# Interface mutations in a minibinder against a DUF2240 family protein

The starting design was a 65-residue minibinder that lay with its second and third helices against a largely helical site on a DUF2240 family protein from Euryarchaeota.

Target sequence: MSLAITIAAPFRHARKDQLKKNEIVYYLAFKQHWMNINEANILIARAGEEGLIEMDGDMIRPLFDVSTIEIPLGYKPGSAVFERSDPVDDLLSRISKHTGIALAEIVAEQNQIVMEQFRGNLRSEAAVVILARRHGVEFQDLLPALREHLLKNE

Starting design: PTLKELKKEFRRMIKKILEKSKDPGAKVVADMLFILNERKIKTVEDAIKKISSVNVIKKEFGLVN

Predicted structure:
């Protein structure tokens, strides 16, 4: 939620549906003083990883309706906007949205794969990829994050 | 079979999937299984379980042999 509000702000301010990366950085770091340049780059990368924005060469556009985002007076993003999301949860949510199946049921199916077929010998990162494939859900954009998550929790 | 032989078989099976599968999901799952298990196979029982897991992956993705 707060990531979506924070990334929406430069587009709403400019009243544009596309911005250059440096325009977003300028707004976040120099106009609003919400973060430094490095943090702005992290936030942009994170927004891309979560499917909130799309890169098209030098231009960035939001993949959601920024006009519906209400930015509270005095809003300041918290440190949580810089934390990487859990890529397993992201892919589980994507499967849920694509299929219309409740998230809890997708998680139960994941657990069944791990316990029934692999007897607990499969990491959730691999199990969720199997699920995505079973449900015809694309997962390629999340692979670097899934691999990093797998290595971090080794 | 010895632990060394089973670990060699595990690595061979993974390499075959990575080299020959056209399914990107199969390649990703095989890579993840390899990363986690190469250094953690300590017993013959562990090795047999990991080889079994590769066979389950092959079955899941329709990869026979």
């Amino acid at each position: 939620m707060s990531l979506a509000i924070t990334i929406a702000a430069p587009f709403r301010h400019a009243r544009k549906d596309q911005l250059k990366k440096n325009e977003i950085v300028y707004y976040l770091a120099f106009k609003q003083h919400w973060m430094n340049i490095n943090e702005a780059n992290i936030l942009i990368a994170r927004a891309g990883e979560e499917g909130l924005i799309e890169m098209d060469g030098d231009m960035i556009r939001p993949l959601f309706d920024v006009s519906t985002i209400e930015i509270p007076l005095g809003y300041k993003p918290g440190s949580a906007v810089f934390e990487r999301s859990d890529p397993v949860d992201d892919l589980l949510s994507r499967i849920s949205k694509h299929t219309g199946i409740a998230l809890a049921e997708i998680v139960a199916e994941q657990n069944q794969i791990v316990m029934e077929q692999f007897r607990g010998n499969l990491r959730s990162e691999a199990a969720v990829v199997i699920l995505a494939r079973r449900h015809g859900v694309e997962f390629q954009d999340l692979l670097p994050a899934l691999r990093e998550h797998l290595l971090k929790n080794e | 079979p010895t632990l060394k032989e089973l670990k060699k078989e595990f690595r061979r099976m993974i390499k075959k999937i990575l080299e020959k599968s056209k399914d990107p999901g199969a390649k990703v799952v095989a890579d993840m299984l390899f990363i986690l298990n190469e250094r953690k196979i300590k017993t013959v029982e562990d090795a047999i379980k990991k080889i079994s897991s590769v066979n389950v992956i092959k079955k899941e993705f329709g990869l026979v042999n």

All structures and effects on binding were computed by predicting each complex and scoring its interface, and none was measured.

Binder helix 2 set Val28, Val29, Met32, Ile35 and Leu36 along a mostly nonpolar target surface that included Ala126, Val129, Leu143 and Leu150. Helix 3 covered target Phe118 and Ile130. Binder Asp23, Asp31 and Glu60 formed salt bridges with target Arg133, Arg147 and Arg134, respectively. Throughout, residues numbered above 100 belong to the target and the rest to the binder. Each trial mutated the best design so far, the incumbent, and was compared with it.

Trial 1. Asp31 to Ala, Met32 to Lys and Leu36 to Tyr together lowered predicted affinity. The variant could not be placed reliably on the target. Alanine could not keep the salt bridge to Arg147, and lysine brought a charge where methionine had touched Leu146 and Leu150. Either change, or the bulky tyrosine, may have been responsible.

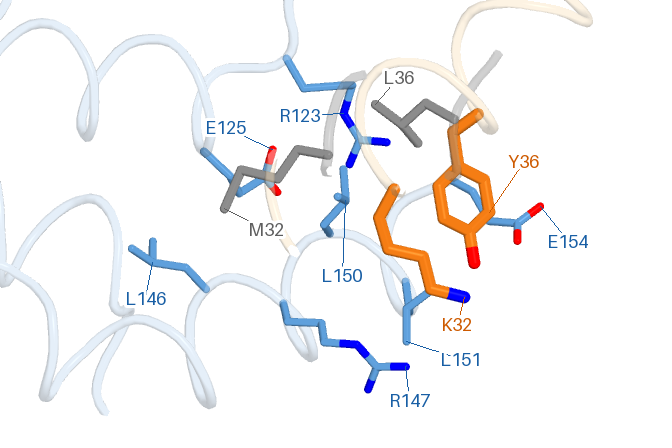
Met32 to Lys and Leu36 to Tyr near target Arg123, Glu125 and Leu150, with old side chains gray, new ones orange and target residues blue. Only one of the repeated predictions is pictured each time, with dashes for its possible hydrogen bonds; a bond that most other predictions lack is treated as absent in the text.

Trial 2. Leu36 to Ser was far superior by the score and gave the new incumbent. On helix 2, leucine had contacted target Arg123, Leu150 and Glu154, whereas serine touched only Leu150. A small polar side chain may have suited these charged surroundings better than a bulky hydrocarbon, despite making less contact.

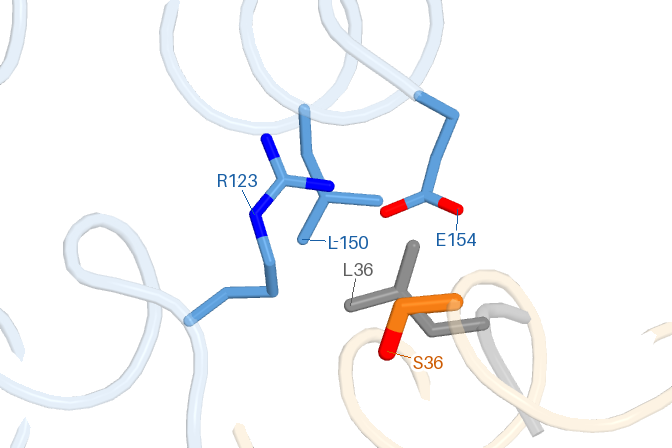
Leu36 to Ser, with target Arg123, Leu150 and Glu154.

Trial 3. Pro24 to Gln, Ile35 to Asp and Lys40 to Tyr, all in helix 2, were predicted to be very harmful. No dependable binding arrangement emerged. Pro24 had only grazed Gln140, but Ile35 had rested against Arg147, Leu150 and Leu151, and Lys40 had paired with Glu154. Placing a carboxylate beside the leucines and removing that ion pair were both plausible costs.

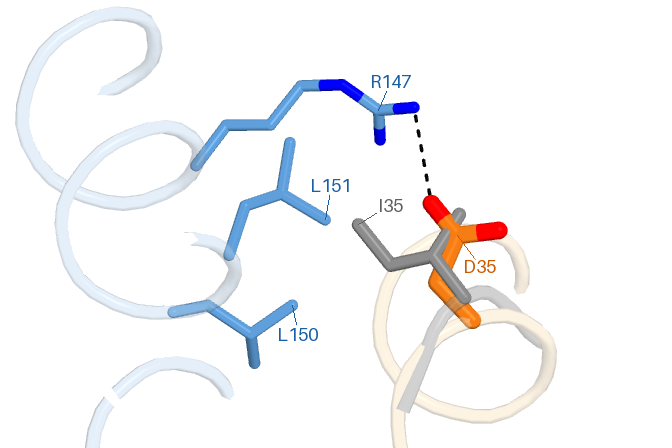
Ile35 to Asp beside target Arg147, Leu150 and Leu151.

Trial 4. Lys49 to Glu was expected to enhance affinity greatly and was carried forward. The helix 3 lysine had scarcely reached Asn121. Glutamate lay against it and formed a salt bridge with Arg119, suggesting that an acid better complemented this target loop. Helix 2 contacts shifted too: Leu33 met Leu122, Asn37 hydrogen-bonded to the Asn121 backbone, Ser36 traded Leu150 for Arg123, and Ile35 left Arg147 and Leu151.

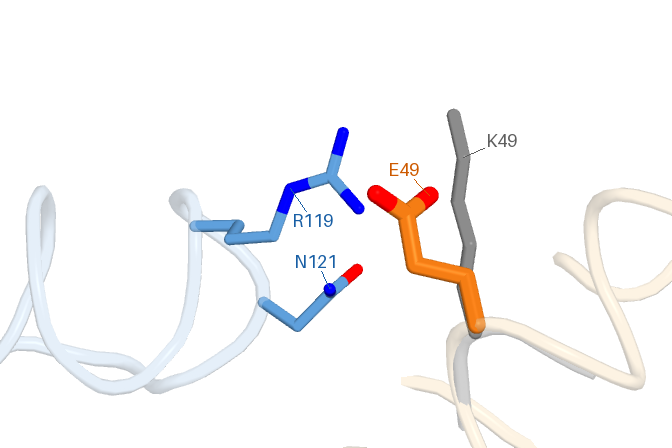
Lys49 to Glu, with target Arg119 and Asn121.

Trial 5. With Leu33 to Phe, Lys50 to Leu and Val56 to Pro, predicted affinity was much lower. Phe33 kept Leu122 and added Asn121, but Leu50 lost the lysine's hydrogen bond to Asn121, and Pro56 held Phe118 while losing Gln117. Proline lacks a backbone amide hydrogen and may also have disturbed helix 3.

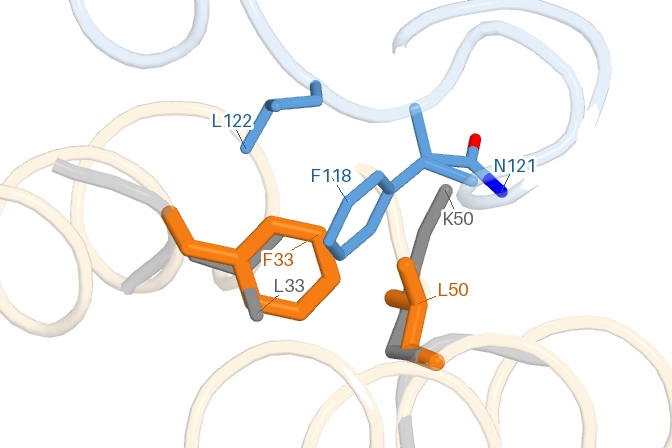
Leu33 to Phe and Lys50 to Leu near target Phe118, Asn121 and Leu122.

Trial 6. The combination of Asp23 to Pro, Asn37 to Tyr and Glu60 to Asp was far inferior by the score. Its placement was too uncertain to assign contacts. The original residues had supplied salt bridges to Arg133 and Arg134 and a hydrogen bond to the Asn121 backbone, so several polar anchors may have been disrupted at once.

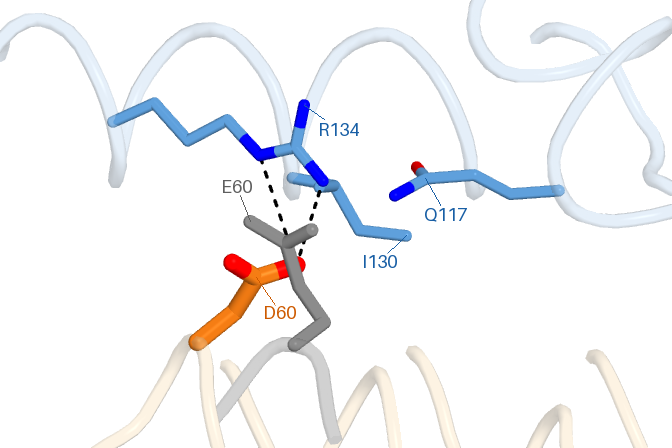
Glu60 to Asp, with target Gln117, Ile130 and Arg134.

Trial 7. Val56 to Met was predicted to be harmless but offered no clear gain, so the incumbent stayed. Methionine touched Gln117 and Phe118 just as valine had, and binder Glu60 gained a hydrogen bond to Gln117. This helix 3 position apparently had room for a longer nonpolar side chain.

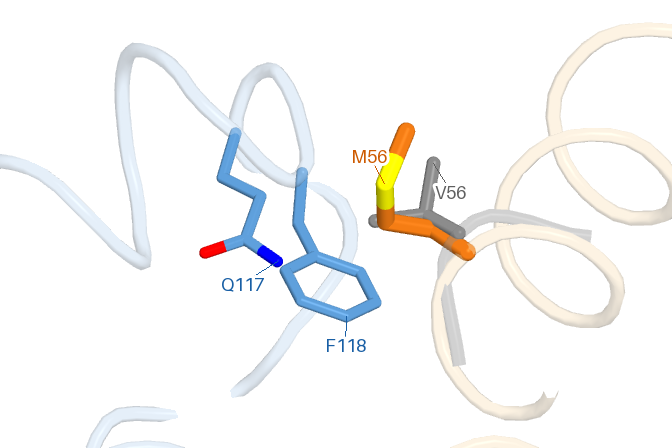
Val56 to Met beside target Gln117 and Phe118.

Trial 8. Asn37 to His, Arg39 to Lys and Phe61 to Arg were expected to reduce affinity sharply. The model found no convincing pose. Arg39 had lacked a stable target partner, so the likelier causes lay with Asn37, which had bonded to the Asn121 backbone, or Phe61, which had covered Ile130 and Arg133. An arginine there could have been repelled by Arg133.

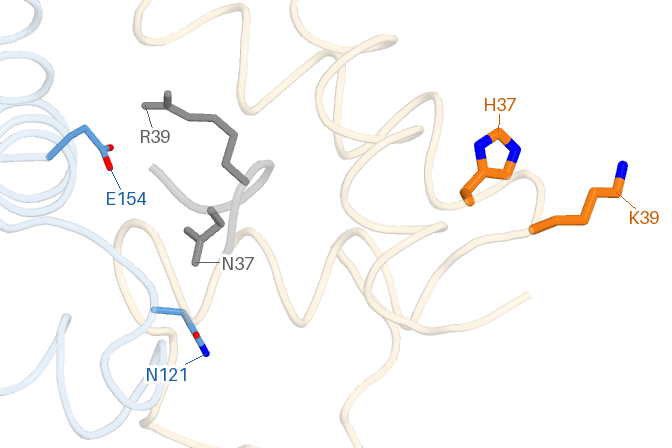
Asn37 to His and Arg39 to Lys, overlaid on the incumbent's pose, with target Asn121 and Glu154.

Trial 9. Predicted affinity fell steeply with Glu49 to Gln, Lys50 to Ser and Phe61 to Asn. Gln49 hydrogen-bonded to the Phe118 backbone and touched Arg119 and Asn121, but had no charge for the salt bridge. The shorter Ser50 hardly reached Asn121, while Asn61 lost Ile130 and only brushed Arg133. These losses along helix 3 could not be weighed separately.

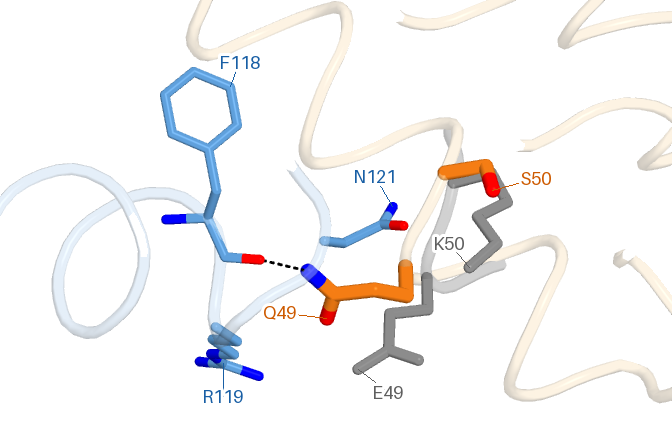
Glu49 to Gln and Lys50 to Ser near target Phe118, Arg119 and Asn121.

Trial 10. Asp31 to Gln, Met32 to Glu and Glu60 to Trp were predicted to be strongly harmful. The complex could not be modelled with confidence. The mutations removed the acidic partners of Arg147 and Arg134 and put a charge where methionine had nestled against Ala126 and Leu150, any of which might have been costly.

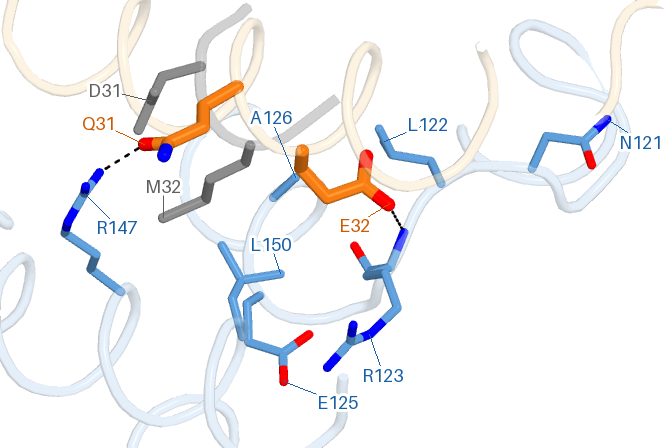
Met32 to Glu and Asp31 to Gln, with target Glu125, Ala126, Arg147 and Leu150.

Trial 11. Asp23 to Glu, Lys50 to Leu and Phe61 to Asn gave a design much inferior by the score. Glu23, in the binder loop, preserved the salt bridge to Arg133. Leu50 could not hydrogen-bond to Asn121, and although Asn61 bonded to Arg133, both it and Glu60 lost contact with Ile130. The new polar contact seemingly did not make up for these losses.

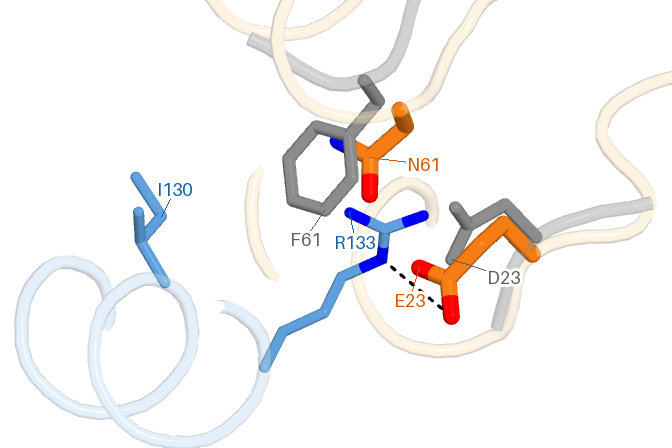
Phe61 to Asn and Asp23 to Glu beside target Ile130 and Arg133.

Trial 12. Val29 to Phe alone made predicted affinity far lower. Valine had fitted against Ala126, Val129 and Ile130 on a target helix, whereas the variant had no well-defined placement. The aromatic ring was probably too large for this closely packed spot.

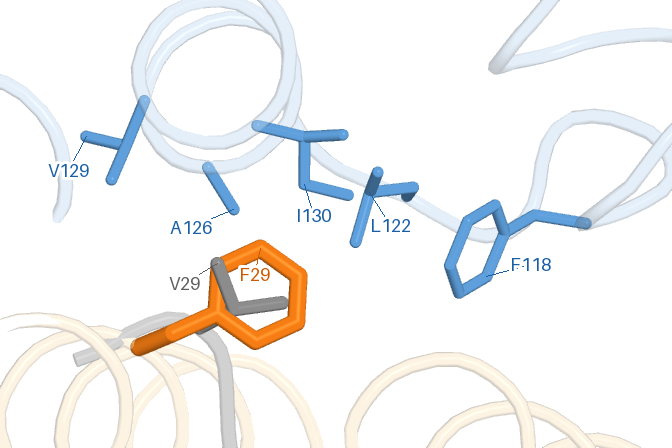
Val29 to Phe among target Phe118, Leu122, Ala126, Val129 and Ile130.

Trial 13. Ile57 to Phe was expected to reduce affinity. Both side chains contacted target Phe118, but binder Glu49 lost its salt bridge to Arg119. The larger ring may have altered how helix 3 sat against the target loop.

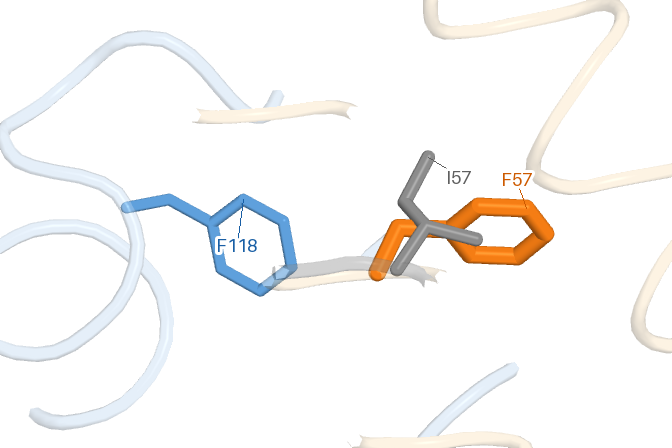
Ile57 to Phe, with target Phe118.

Trial 14. Lys40 to Gly was inferior by the score. Lysine had only skimmed Glu154 in the incumbent, and glycine made no lasting contact, so the contacts explained little. Glycine may have destabilized helix 2 or removed a weak electrostatic attraction.

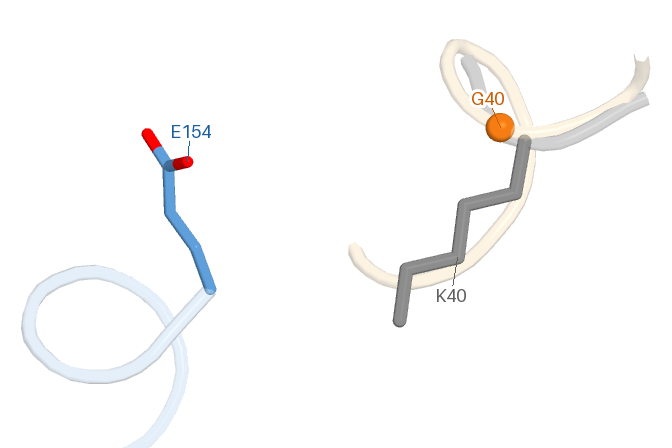
Lys40 to Gly near target Glu154.

Trial 15. Ser36 to Asn was predicted to be very harmful. Both residues lay against Arg123, so the contacts did not account for the result. Since serine had also outperformed leucine, small size seemed to matter more here than polarity alone.

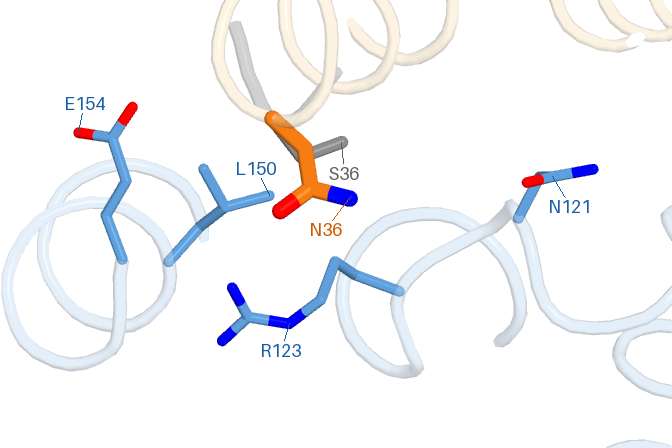
Ser36 to Asn, with target Asn121, Arg123, Leu150 and Glu154.

Trial 16. Arg39 to Lys, Glu60 to Asp and Phe61 to Met lowered predicted affinity greatly. Position 39 still had no regular partner. Asp60 kept the salt bridge to Arg134 but no longer reached Ile130, while Met61 retained Ile130 and Arg133 and added a backbone hydrogen bond to the latter. Elsewhere, Leu33 lost Leu122 and Ile35 gained Leu151. Thinner coverage of Ile130 was one possible cause.

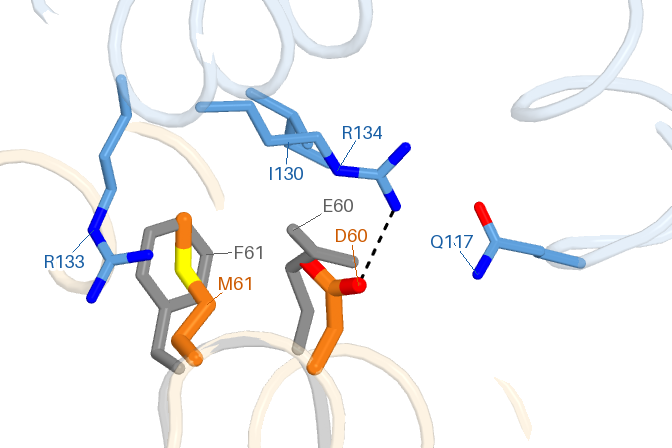
Glu60 to Asp and Phe61 to Met near target Ile130, Arg133 and Arg134.

Trial 17. Leu33 to Phe, Ser53 to Asn and Val56 to Leu were predicted to be helpful, and all three entered the incumbent. Phe33 reached Asn121 as well as Leu122, Asn53 kept Phe118 and added a hydrogen bond to Asn121, and Leu56 retained Gln117 and Phe118. Glu49 also hydrogen-bonded to Asn121, although Val29 lost Ile130 and Met32 lost Leu146. Fuller engagement of the target loop may have explained the gain, but no single mutation could be credited.

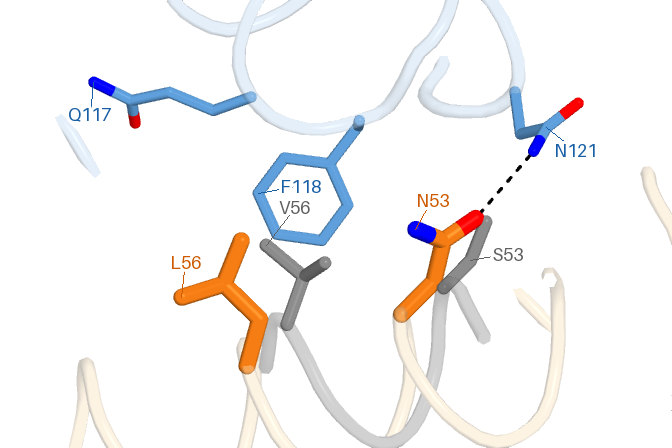
Ser53 to Asn and Val56 to Leu, with target Gln117, Phe118 and Asn121.

Trial 18. Asn53 to Trp was far inferior to the new incumbent by the score. Tryptophan spread across Phe118, Arg119 and Asn121 but gave up the hydrogen bond to Asn121. Binder Phe33 lost Asn121 and Glu49 lost Arg119, suggesting that the indole crowded its neighbors away from the loop.

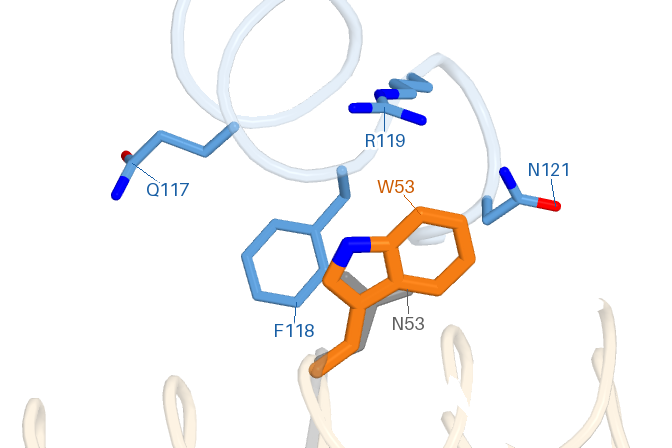
Asn53 to Trp beside target Phe118, Arg119 and Asn121.

Trial 19. Met32 to Arg, Glu49 to Asp and Leu56 to Phe were expected to reduce affinity greatly. Arg32 left Glu125, Ala126 and Arg147, paired with Glu154 and bonded to the Leu150 backbone, but came close to the like charge of Arg123. Binder Ile35 lost Leu150 and Leu151. The shorter Asp49 hardly reached Arg119 and lacked the bond to Asn121, while Phe56 kept the leucine's partners. Positions 32 and 49 were therefore the likelier sources of the loss.

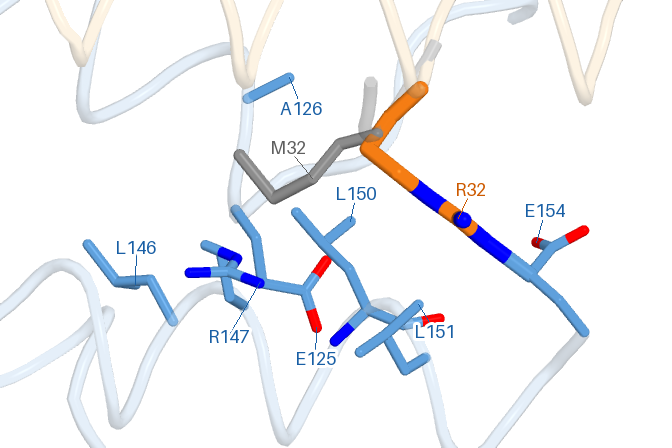
Met32 to Arg, with target Glu125, Ala126, Leu150 and Glu154.

The best design overall came from trial 17 and carried Leu33 to Phe, Leu36 to Ser, Lys49 to Glu, Ser53 to Asn and Val56 to Leu. Its predicted affinity was far higher than that of the start, and its interface was modelled with confidence.

Final design: PTLKELKKEFRRMIKKILEKSKDPGAKVVADMFFISNERKIKTVEDAIEKISNVNLIKKEFGLVN

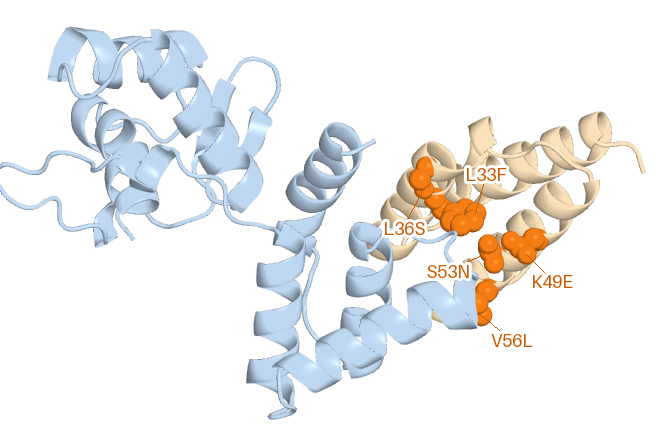
The whole final complex, with the target pale blue, the binder pale orange and side chains that differ from the start as orange spheres.

The predictions favored a nonpolar face on binder helix 2, with Val28, a compact Val29, Met32 and Ile35 covering target Ala126, Val129, Leu143, Leu150 and Leu151. They also favored a small serine at 36. Acids at 23, 31 and 60 met the target's arginines, and Glu60 and Phe61 together covered Ile130. Around the target loop, the preferred design offered Asn121 hydrogen bonds from Asn37, Glu49, Lys50 and Asn53, with Glu49 beside Arg119, Phe33 on Leu122, and aliphatic residues at 56 and 57 on Phe118.

Single mutations argued against aromatic bulk at 29, 53 and 57, leucine or asparagine at 36, lysine at 49 and glycine at 40. Charges at 32 or 35, proline at 56, shorter acids at 49 or 60, and replacement of Lys50 or Phe61 were also disfavored in the predictions, although these were tested only alongside other mutations.